# Tuning a minibinder against a PilT domain-containing protein

The starting design is an 83-residue, three-helix minibinder that meets its target, a PilT domain-containing protein, mainly through helices 1 and 3.

Target sequence: MTALRFVDTNILIYAHDRDAGVKHDKAKRILTDLWNQKSGCLSVQVLQEFFVNVTKKIPQPLPAAVAREVVRTYLPWVKTGADGEMIIRASEIADAWQTSFWDGMIIAAAERSGASELLTEDMQSGQHIAVPGCNQPFCRIEHPFCRAAQAVQRRGCLLSLDSGSSPE

Starting binder sequence: MSIEELRKKLRILIFLFFFKGDSDEEIEDELIDFLEEVEELLEKLSEDSDEERKESLEEILKIARALIEYAEKRKAEKEKKEE

Predicted complex (target, then binder):
């Protein structure tokens, strides 16, 4: 069975934002590799956030008709749905990792999908997620846009941005 | 060519537009060729009309046109910034 790598929203956005510079180049390489290895997964929430961002918020918004076809392209990467138990699990994860509820939802979806890694800009790199009462081993968080030591320290700051986090 | 196959080809062209081309022009030419293929299929359909198939072809055509227009808009904006 291929080890699945869960893709967070920002990677999908950058891959479809040709004006994102280095982040676009890295995101498209990441997604190309995942397509070639048949190892990518994501959630409905990732696709929801993607659609809103690429049609409304990026500097050159995509036509909605084009964005819908991109969503259709990635539907096979959705391995699990959301339900009420995922909300509970997401809240427990958010408490344990001191993240936003919405980041907790992403992590919960990655966990339920059986992913071994979570690819994201917005969470600490290299973490293994293990939560009490979970029958899945853990989901590793990777930050694919980080540079060496400097990027690792800035990653802690990035967890407070655009992922729905609300730091005081 | 079936609707499913045409839609799959469209999604491949969208993928190539974002992921493989260094120039929008190469993919735009392929999109124009694809658009002409779909227009030809629409013309043939008028005699043996299947309303659902016609609507699907029109939708595919609309999406292809939207991507071509997006590519043209991006080129115009890049030229403006380079001035």
């Amino acid at each position: 069975m291929t080890a699945l790598r869960f893709v967070d929203t920002n990677i999908l956005i950058y891959a479809h934002d040709r004006d994102a510079g280095v982040k676009h180049d890295k995101a498209k390489r990441i997604l190309t590799d995942l397509w070639n290895q048949k190892s990518g997964c994501l959630s409905v929430q990732v696709l929801q956030e993607f659609f809103v961002n690429v049609t409304k918020k990026i500097p050159q918004p995509l036509p909605a008709a084009v964005a819908r076809e991109v969503v259709r392209t990635y539907l096979p990467w959705v391995k699990t749905g959301a339900d009420g138990e995922m909300i509970i699990r997401a809240s427990e994860i958010a408490d344990a990792w001191q993240t936003s509820f919405w980041d907790g939802m992403i992590i919960a979806a990655a966990e339920r999908s059986g992913a071994s890694e979570l690819l994201t800009e917005d969470m600490q790199s290299g973490q293994h997620i293990a939560v009490p009462g979970c029958n899945q081993p853990f989901c590793r968080i990777e930050h694919p846009f980080c540079r060496a030591a400097q990027a690792v320290q800035r990653r802690g700051c990035l967890l407070s941005l655009d992922s729905g986090s609300s730091p005081e | 060519m079936s609707i499913e196959e045409l839609r799959k080809k469209l999604r491949i062209l969208i993928f190539l537009f974002f992921f493989k081309g260094d120039s929008d022009e190469e993919i735009e030419d392929e999109l124009i060729d694809f658009l002409e293929e779909v227009e030809e299929l629409l013309e043939k359909l008028s005699e043996d009309s299947d309303e659902e198939r016609k609507e699907s072809l029109e939708e595919i055509l609309k999406i292809a046109r939207a991507l071509i227009e997006y590519a043209e808009k991006r080129k115009a904006e890049k030229e403006k910034k380079e001035e």

Structures and binding outcomes here are all computational predictions, with no experimental measurements behind them.

On binder helix 1, R7 and R11 form salt bridges with target E69, while F15, F17, F18 and F19 rest against target side chains including W35, R18, L62 and L31, respectively. On binder helix 3, Y70 lies along the target's Q60–P63 loop and R74 pairs with target D19.

Each candidate makes swaps in the incumbent, the best binder so far. Swap positions always refer to the binder.

## 1. Positions 11 and 18

Swapping R to F at position 11 and F to Y at position 18 greatly weakens predicted binding, so the start remains the incumbent. The candidate has no reliable pose to inspect. Losing the salt bridge to target E69 could matter, as could bringing a hydroxyl near target L62 and V66.

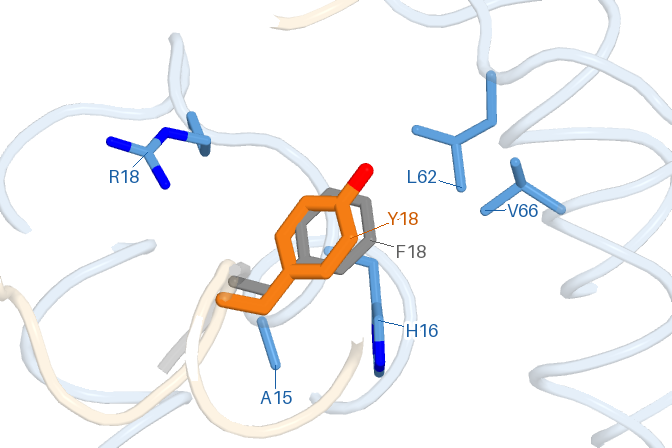
F to Y at position 18 near target H16, R18, L62 and V66, with the old side chain gray, the new orange and target residues blue. Dashes in these pictures mark polar contacts in a single prediction; the discussion ignores those that don't recur across predictions.

## 2. Positions 30 and 62

With E to L at position 30 and K to H at position 62, binding would probably improve, and both swaps are carried forward. Neither old residue holds a steady target contact, and afterward binder H62 merely grazes target A65. The contacts do not explain the gain.

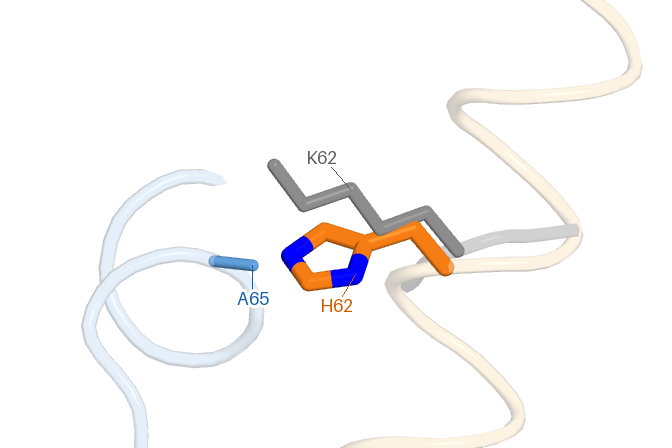
K to H at position 62, beside target A65.

## 3. Positions 11 and 82

The candidate with R to K at position 11 and E to A at position 82 ranks about level with the incumbent for predicted binding and is set aside. Lysine keeps the charge but only brushes target E69, R72 and T73, suggesting that this salt bridge is dispensable. Position 82 stays clear of the target.

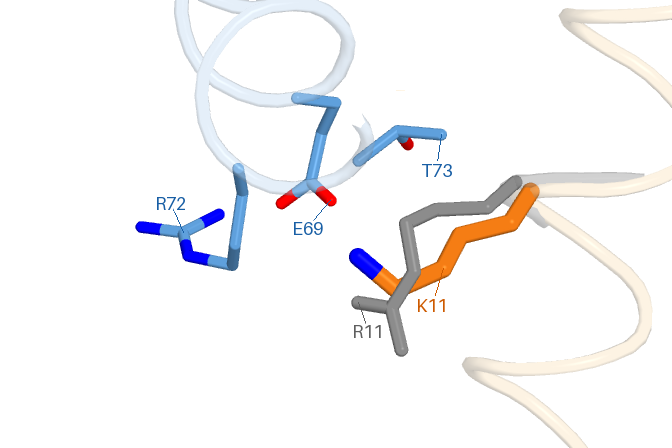
R to K at position 11, near target E69, R72 and T73.

## 4. Positions 17 and 24

Swapping F to L at position 17 and D to A at position 24 is predicted to destabilize binding, so the incumbent stays. Leucine keeps the backbone hydrogen bond to target R18 but loses the ring's packing, while alanine gives up a salt bridge to that same arginine. Binder Y70 also releases target Q60. A looser hold on target R18 is a plausible cause.

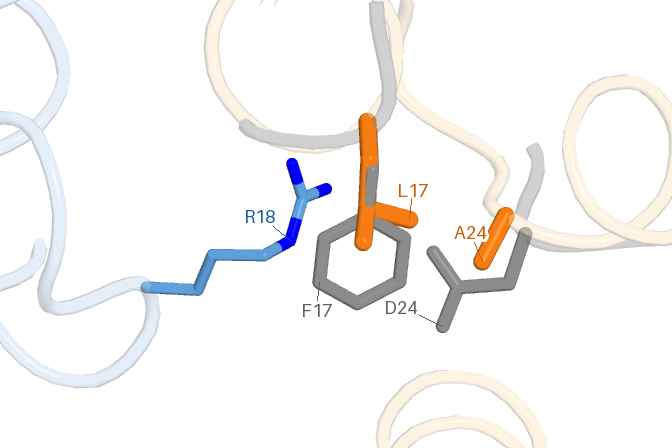
F to L at position 17 and D to A at position 24, around target R18.

## 5. Positions 17 and 20

Swapping F to Y at position 17 and K to Q at position 20 strengthens predicted binding, making a new incumbent. Tyrosine keeps the ring against target R18 and adds a hydrogen bond to it. That may help, though position 20, without a steady contact either way, also sheds a positive charge.

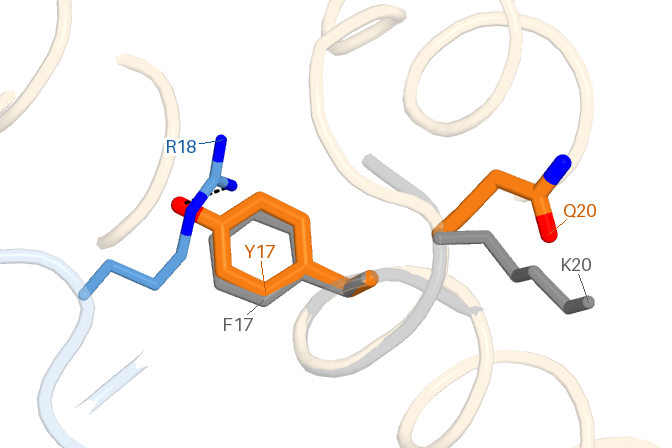
F to Y at position 17 and K to Q at position 20, with target R18.

## 6. Positions 14 and 19

Given I to L at position 14 and F to M at position 19, binding would probably change little, and neither swap is kept. Leucine rests on target E69 as isoleucine does. Flexible methionine covers target A15, H16 and K28 like the ring it replaces, missing only L31.

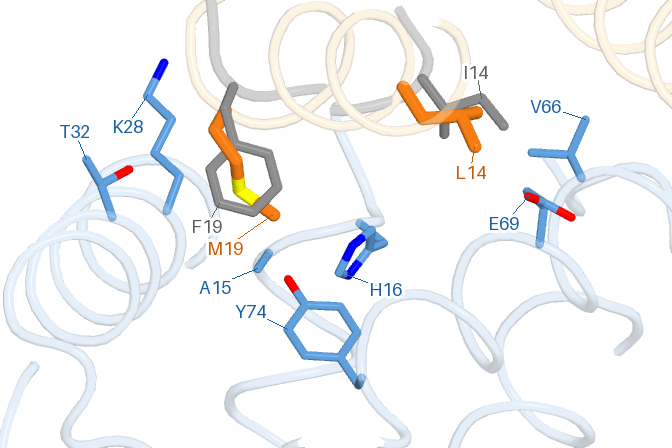
I to L at position 14 and F to M at position 19, among target A15, H16, K28 and E69.

## 7. Positions 11 and 19

Against the incumbent, R to S at position 11 with F to V at position 19 ranks lower for predicted binding and is dropped. Serine loses the salt bridge to target E69 but hydrogen-bonds to target T73. Short valine no longer reaches target A15 or L31, and binder Y17 loses a hydrogen bond to target R18. These losses may add up.

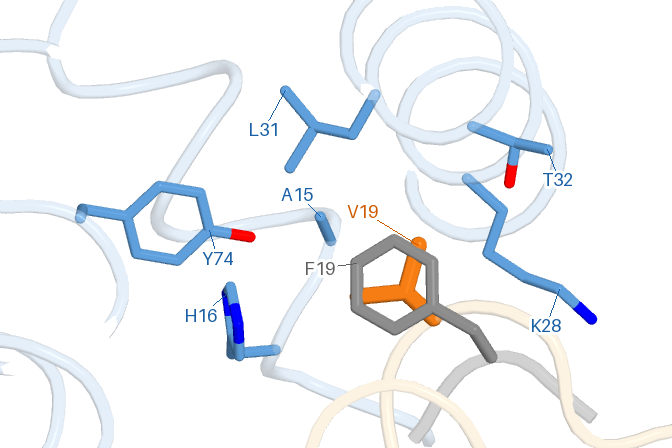
F to V at position 19, near target A15, H16, K28 and L31.

## 8. Positions 15 and 77

Swapping F to L at position 15 and E to R at position 77 is predicted to stabilize binding, and the candidate becomes the incumbent. Phenylalanine only skims target T32 and W35, whereas leucine nestles against target W35 and Y74. Glutamate barely reaches target Q60, whereas arginine hydrogen-bonds to it and forms a salt bridge with target D19. Better hydrophobic fit and complementary charge could both contribute.

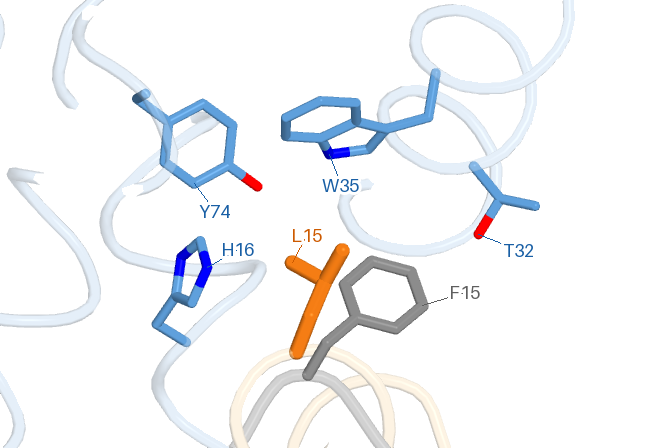
F to L at position 15, beside target W35 and Y74.

## 9. Positions 15 and 22

Swapping L to D at position 15 and D to V at position 22 weakens predicted binding, so neither is kept. Valine, in the binder's loop, gains a backbone hydrogen bond to target R18, but aspartate loses leucine's contacts with target W35 and Y74. That aromatic surface probably suits a hydrocarbon better than a charge.

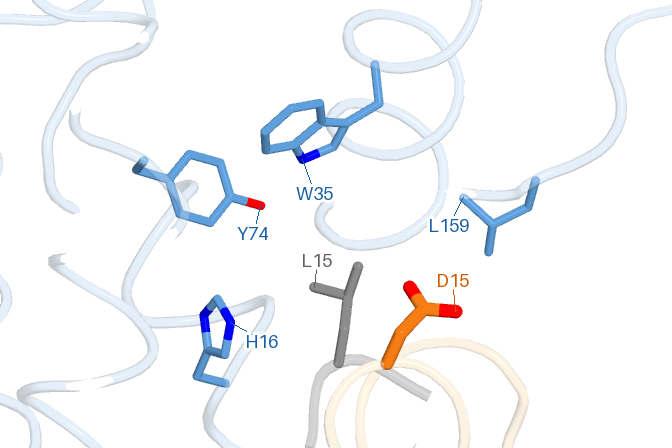
L to D at position 15, near target W35 and Y74.

## 10. Positions 40 and 56

With E to R at position 40 and S to R at position 56, binding would probably be much the same, and the incumbent stays. Neither position engages the target before or after.

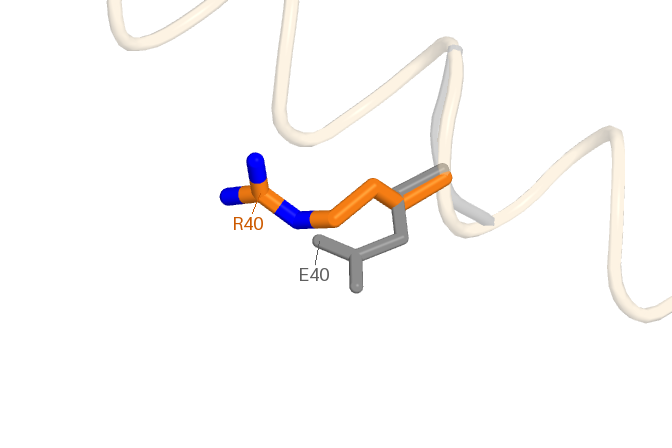
E to R at position 40, with the old binder overlaid on the new pose and no target residue close enough to draw.

## 11. Positions 19 and 47

The candidate with F to M at position 19 and E to R at position 47 roughly ties the incumbent for predicted binding and is set aside. Methionine retains target A15, K28 and L31 and adds H16, again suggesting that a ring is optional here. Position 47 has no steady contact.

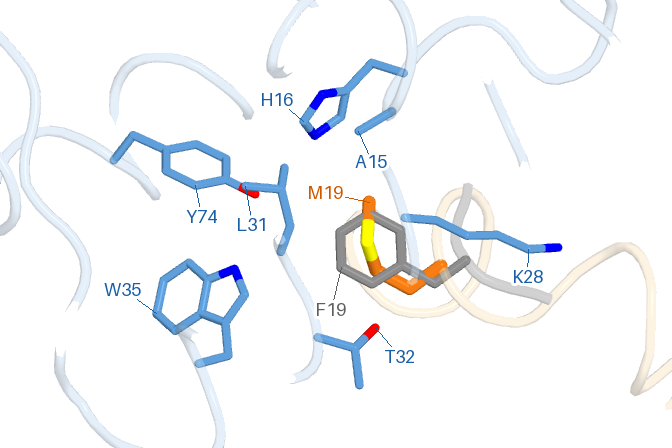
F to M at position 19, among target A15, H16, K28 and L31.

## 12. Positions 18 and 74

Swapping F to Y at position 18 and R to K at position 74 is predicted to destabilize binding severely, and the incumbent stays. Tyrosine loses target V66. Lysine keeps the salt bridge to target D19 but loses arginine's packing and hydrogen bond at target R18. Both candidates with binder Y18 fare very poorly, casting suspicion on the hydroxyl, though neither isolates it.

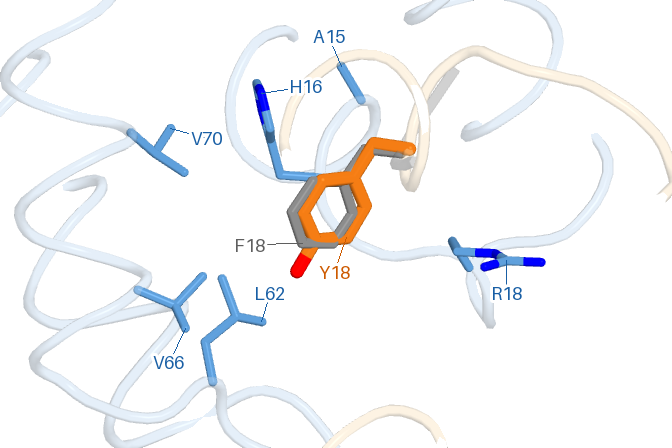
F to Y at position 18, near target H16, R18, L62 and V66.

## 13. Positions 14 and 74

Swapping I to F at position 14 and R to E at position 74 lowers predicted binding, so both are dropped. Phenylalanine extends from target E69 to V66 and V70. Glutamate gains a salt bridge to target R18 but loses the hydrogen bond to its backbone and faces a like charge at target D19, perhaps a poor trade.

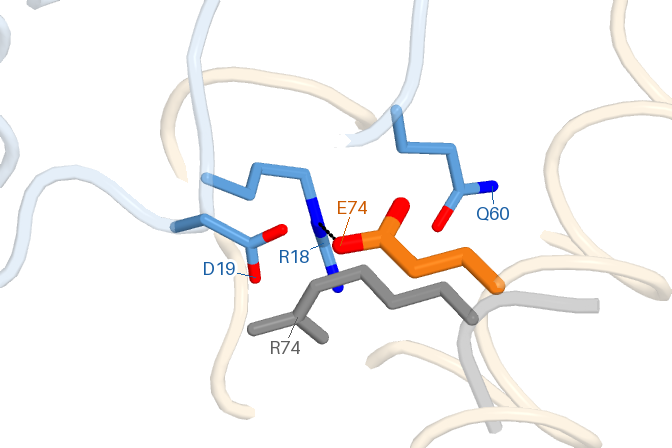
R to E at position 74, with target R18, D19 and Q60.

## 14. Positions 18 and 19

Given F to Q at position 18 and F to L at position 19, binding would probably suffer, so the incumbent stays. Glutamine hydrogen-bonds to target H16 but abandons target R18, L62 and V66, and leucine loses target L31. The new polar bonds seem not to repay the lost packing.

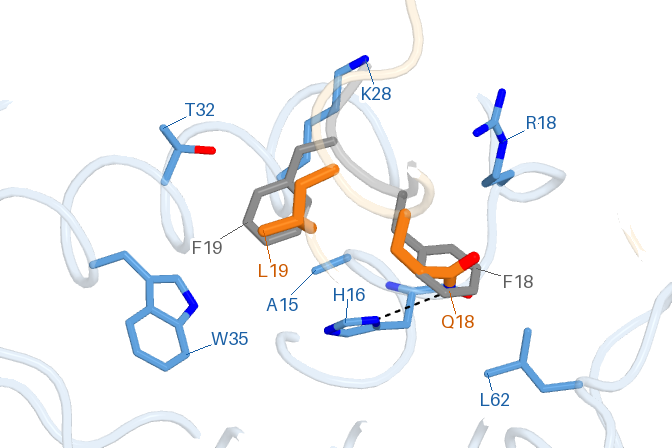
F to Q at position 18 and F to L at position 19, near target A15, H16, K28 and L62.

## 15. Positions 19 and 63

The candidate with F to E at position 19 and I to N at position 63 ranks about equal for predicted binding and is not kept. Both swaps trade packing for hydrogen bonds, glutamate with target K28 and T32, asparagine with target E69. Position 19 thus appears to accept a polar residue that finds partners.

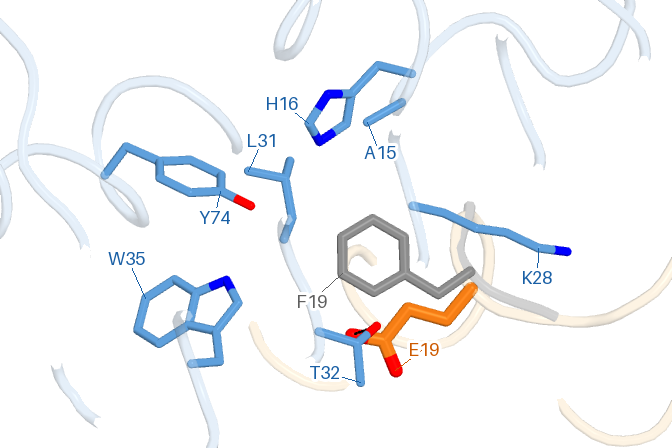
F to E at position 19, near target K28 and T32.

## 16. Positions 17 and 70

Swapping Y to D at position 17 and Y to M at position 70 is predicted to be strongly destabilizing for binding, and both are dropped. Aspartate forms a salt bridge with target R18 but no longer packs against it. Methionine touches target P63 and V66 but loses L62 and the hydrogen bond to the Q60 backbone. Either missing ring could be responsible.

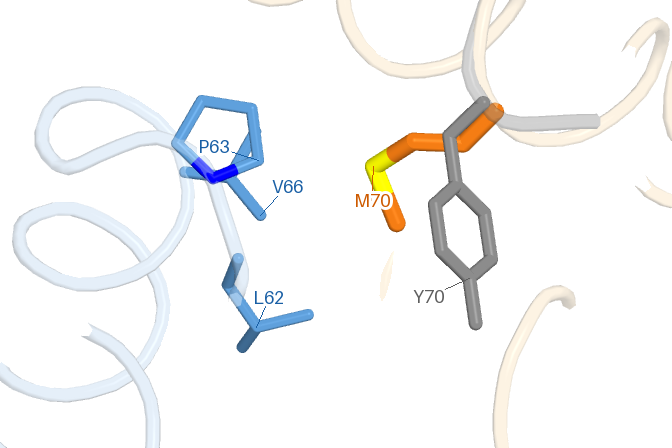
Y to M at position 70, with the old binder overlaid on the new pose, near target L62, P63 and V66.

## 17. Positions 17 and 74

Swapping Y to E at position 17 and R to W at position 74 weakens predicted binding, so the incumbent stays. Glutamate again trades packing on target R18 for a salt bridge. Tryptophan lies against target R18 and Q60 and hydrogen-bonds to D19, but cannot pair with its charge. Both trades may cost something.

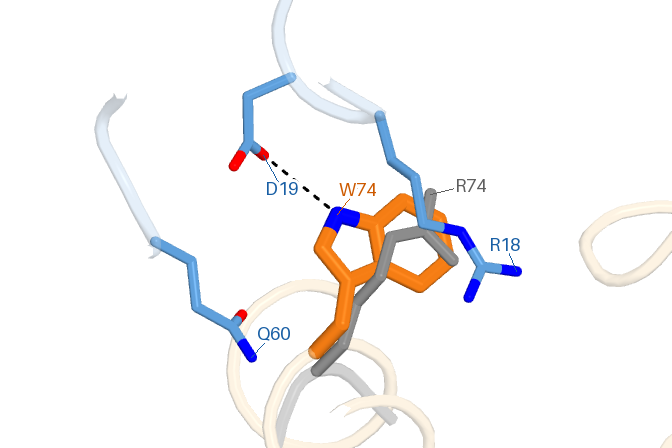
R to W at position 74, with target R18, D19 and Q60.

## 18. Positions 14 and 21

With I to L at position 14 and G to S at position 21, binding would probably be about unchanged, and neither is kept. Leucine preserves the contact with target E69. Serine adds packing on target R18 and a hydrogen bond to target K28, but binder Q20 loses both partners, perhaps cancelling the gain.

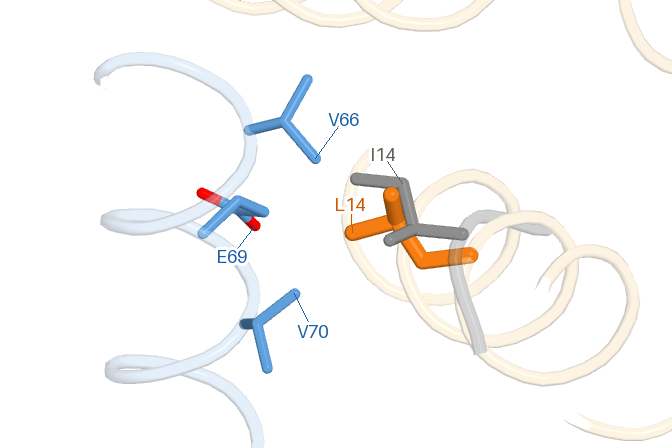
I to L at position 14, near target V66, E69 and V70.

## What this target wants

The best design is candidate 8, which also carries the swaps of candidates 2 and 5. Its modelled interface is confident, and its predicted binding is far better than the start's.

Final binder sequence: MSIEELRKKLRILILLYFFQGDSDEEIEDLLIDFLEEVEELLEKLSEDSDEERKESLEEILHIARALIEYAEKRKARKEKKEE

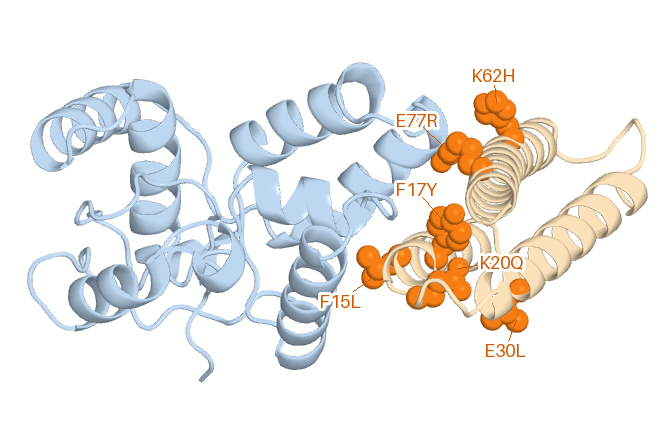
The final complex, with the target pale blue, the binder pale orange and side chains that differ from the start as orange spheres.

Because swaps come in pairs, these preferences are inferences. The predictions favor aromatic rings at the binder's center: tyrosine at 17 against target R18, phenylalanine at 18 against target H16, L62 and V66, and tyrosine at 70 along the target's Q60–P63 loop. They also favor leucine at binder position 15 against target W35 and Y74, and arginines at 74 and 77 facing target D19.

Other binder positions appear more forgiving. Position 11 accepts lysine, 14 leucine, and 19 methionine or even glutamate, although candidates with valine or leucine at 19 fall behind.

The predictions argue against aspartate at binder position 15, tyrosine or glutamine at 18, and replacing Y70 or R74. They also disfavor giving up the ring at 17, even for a salt bridge to target R18.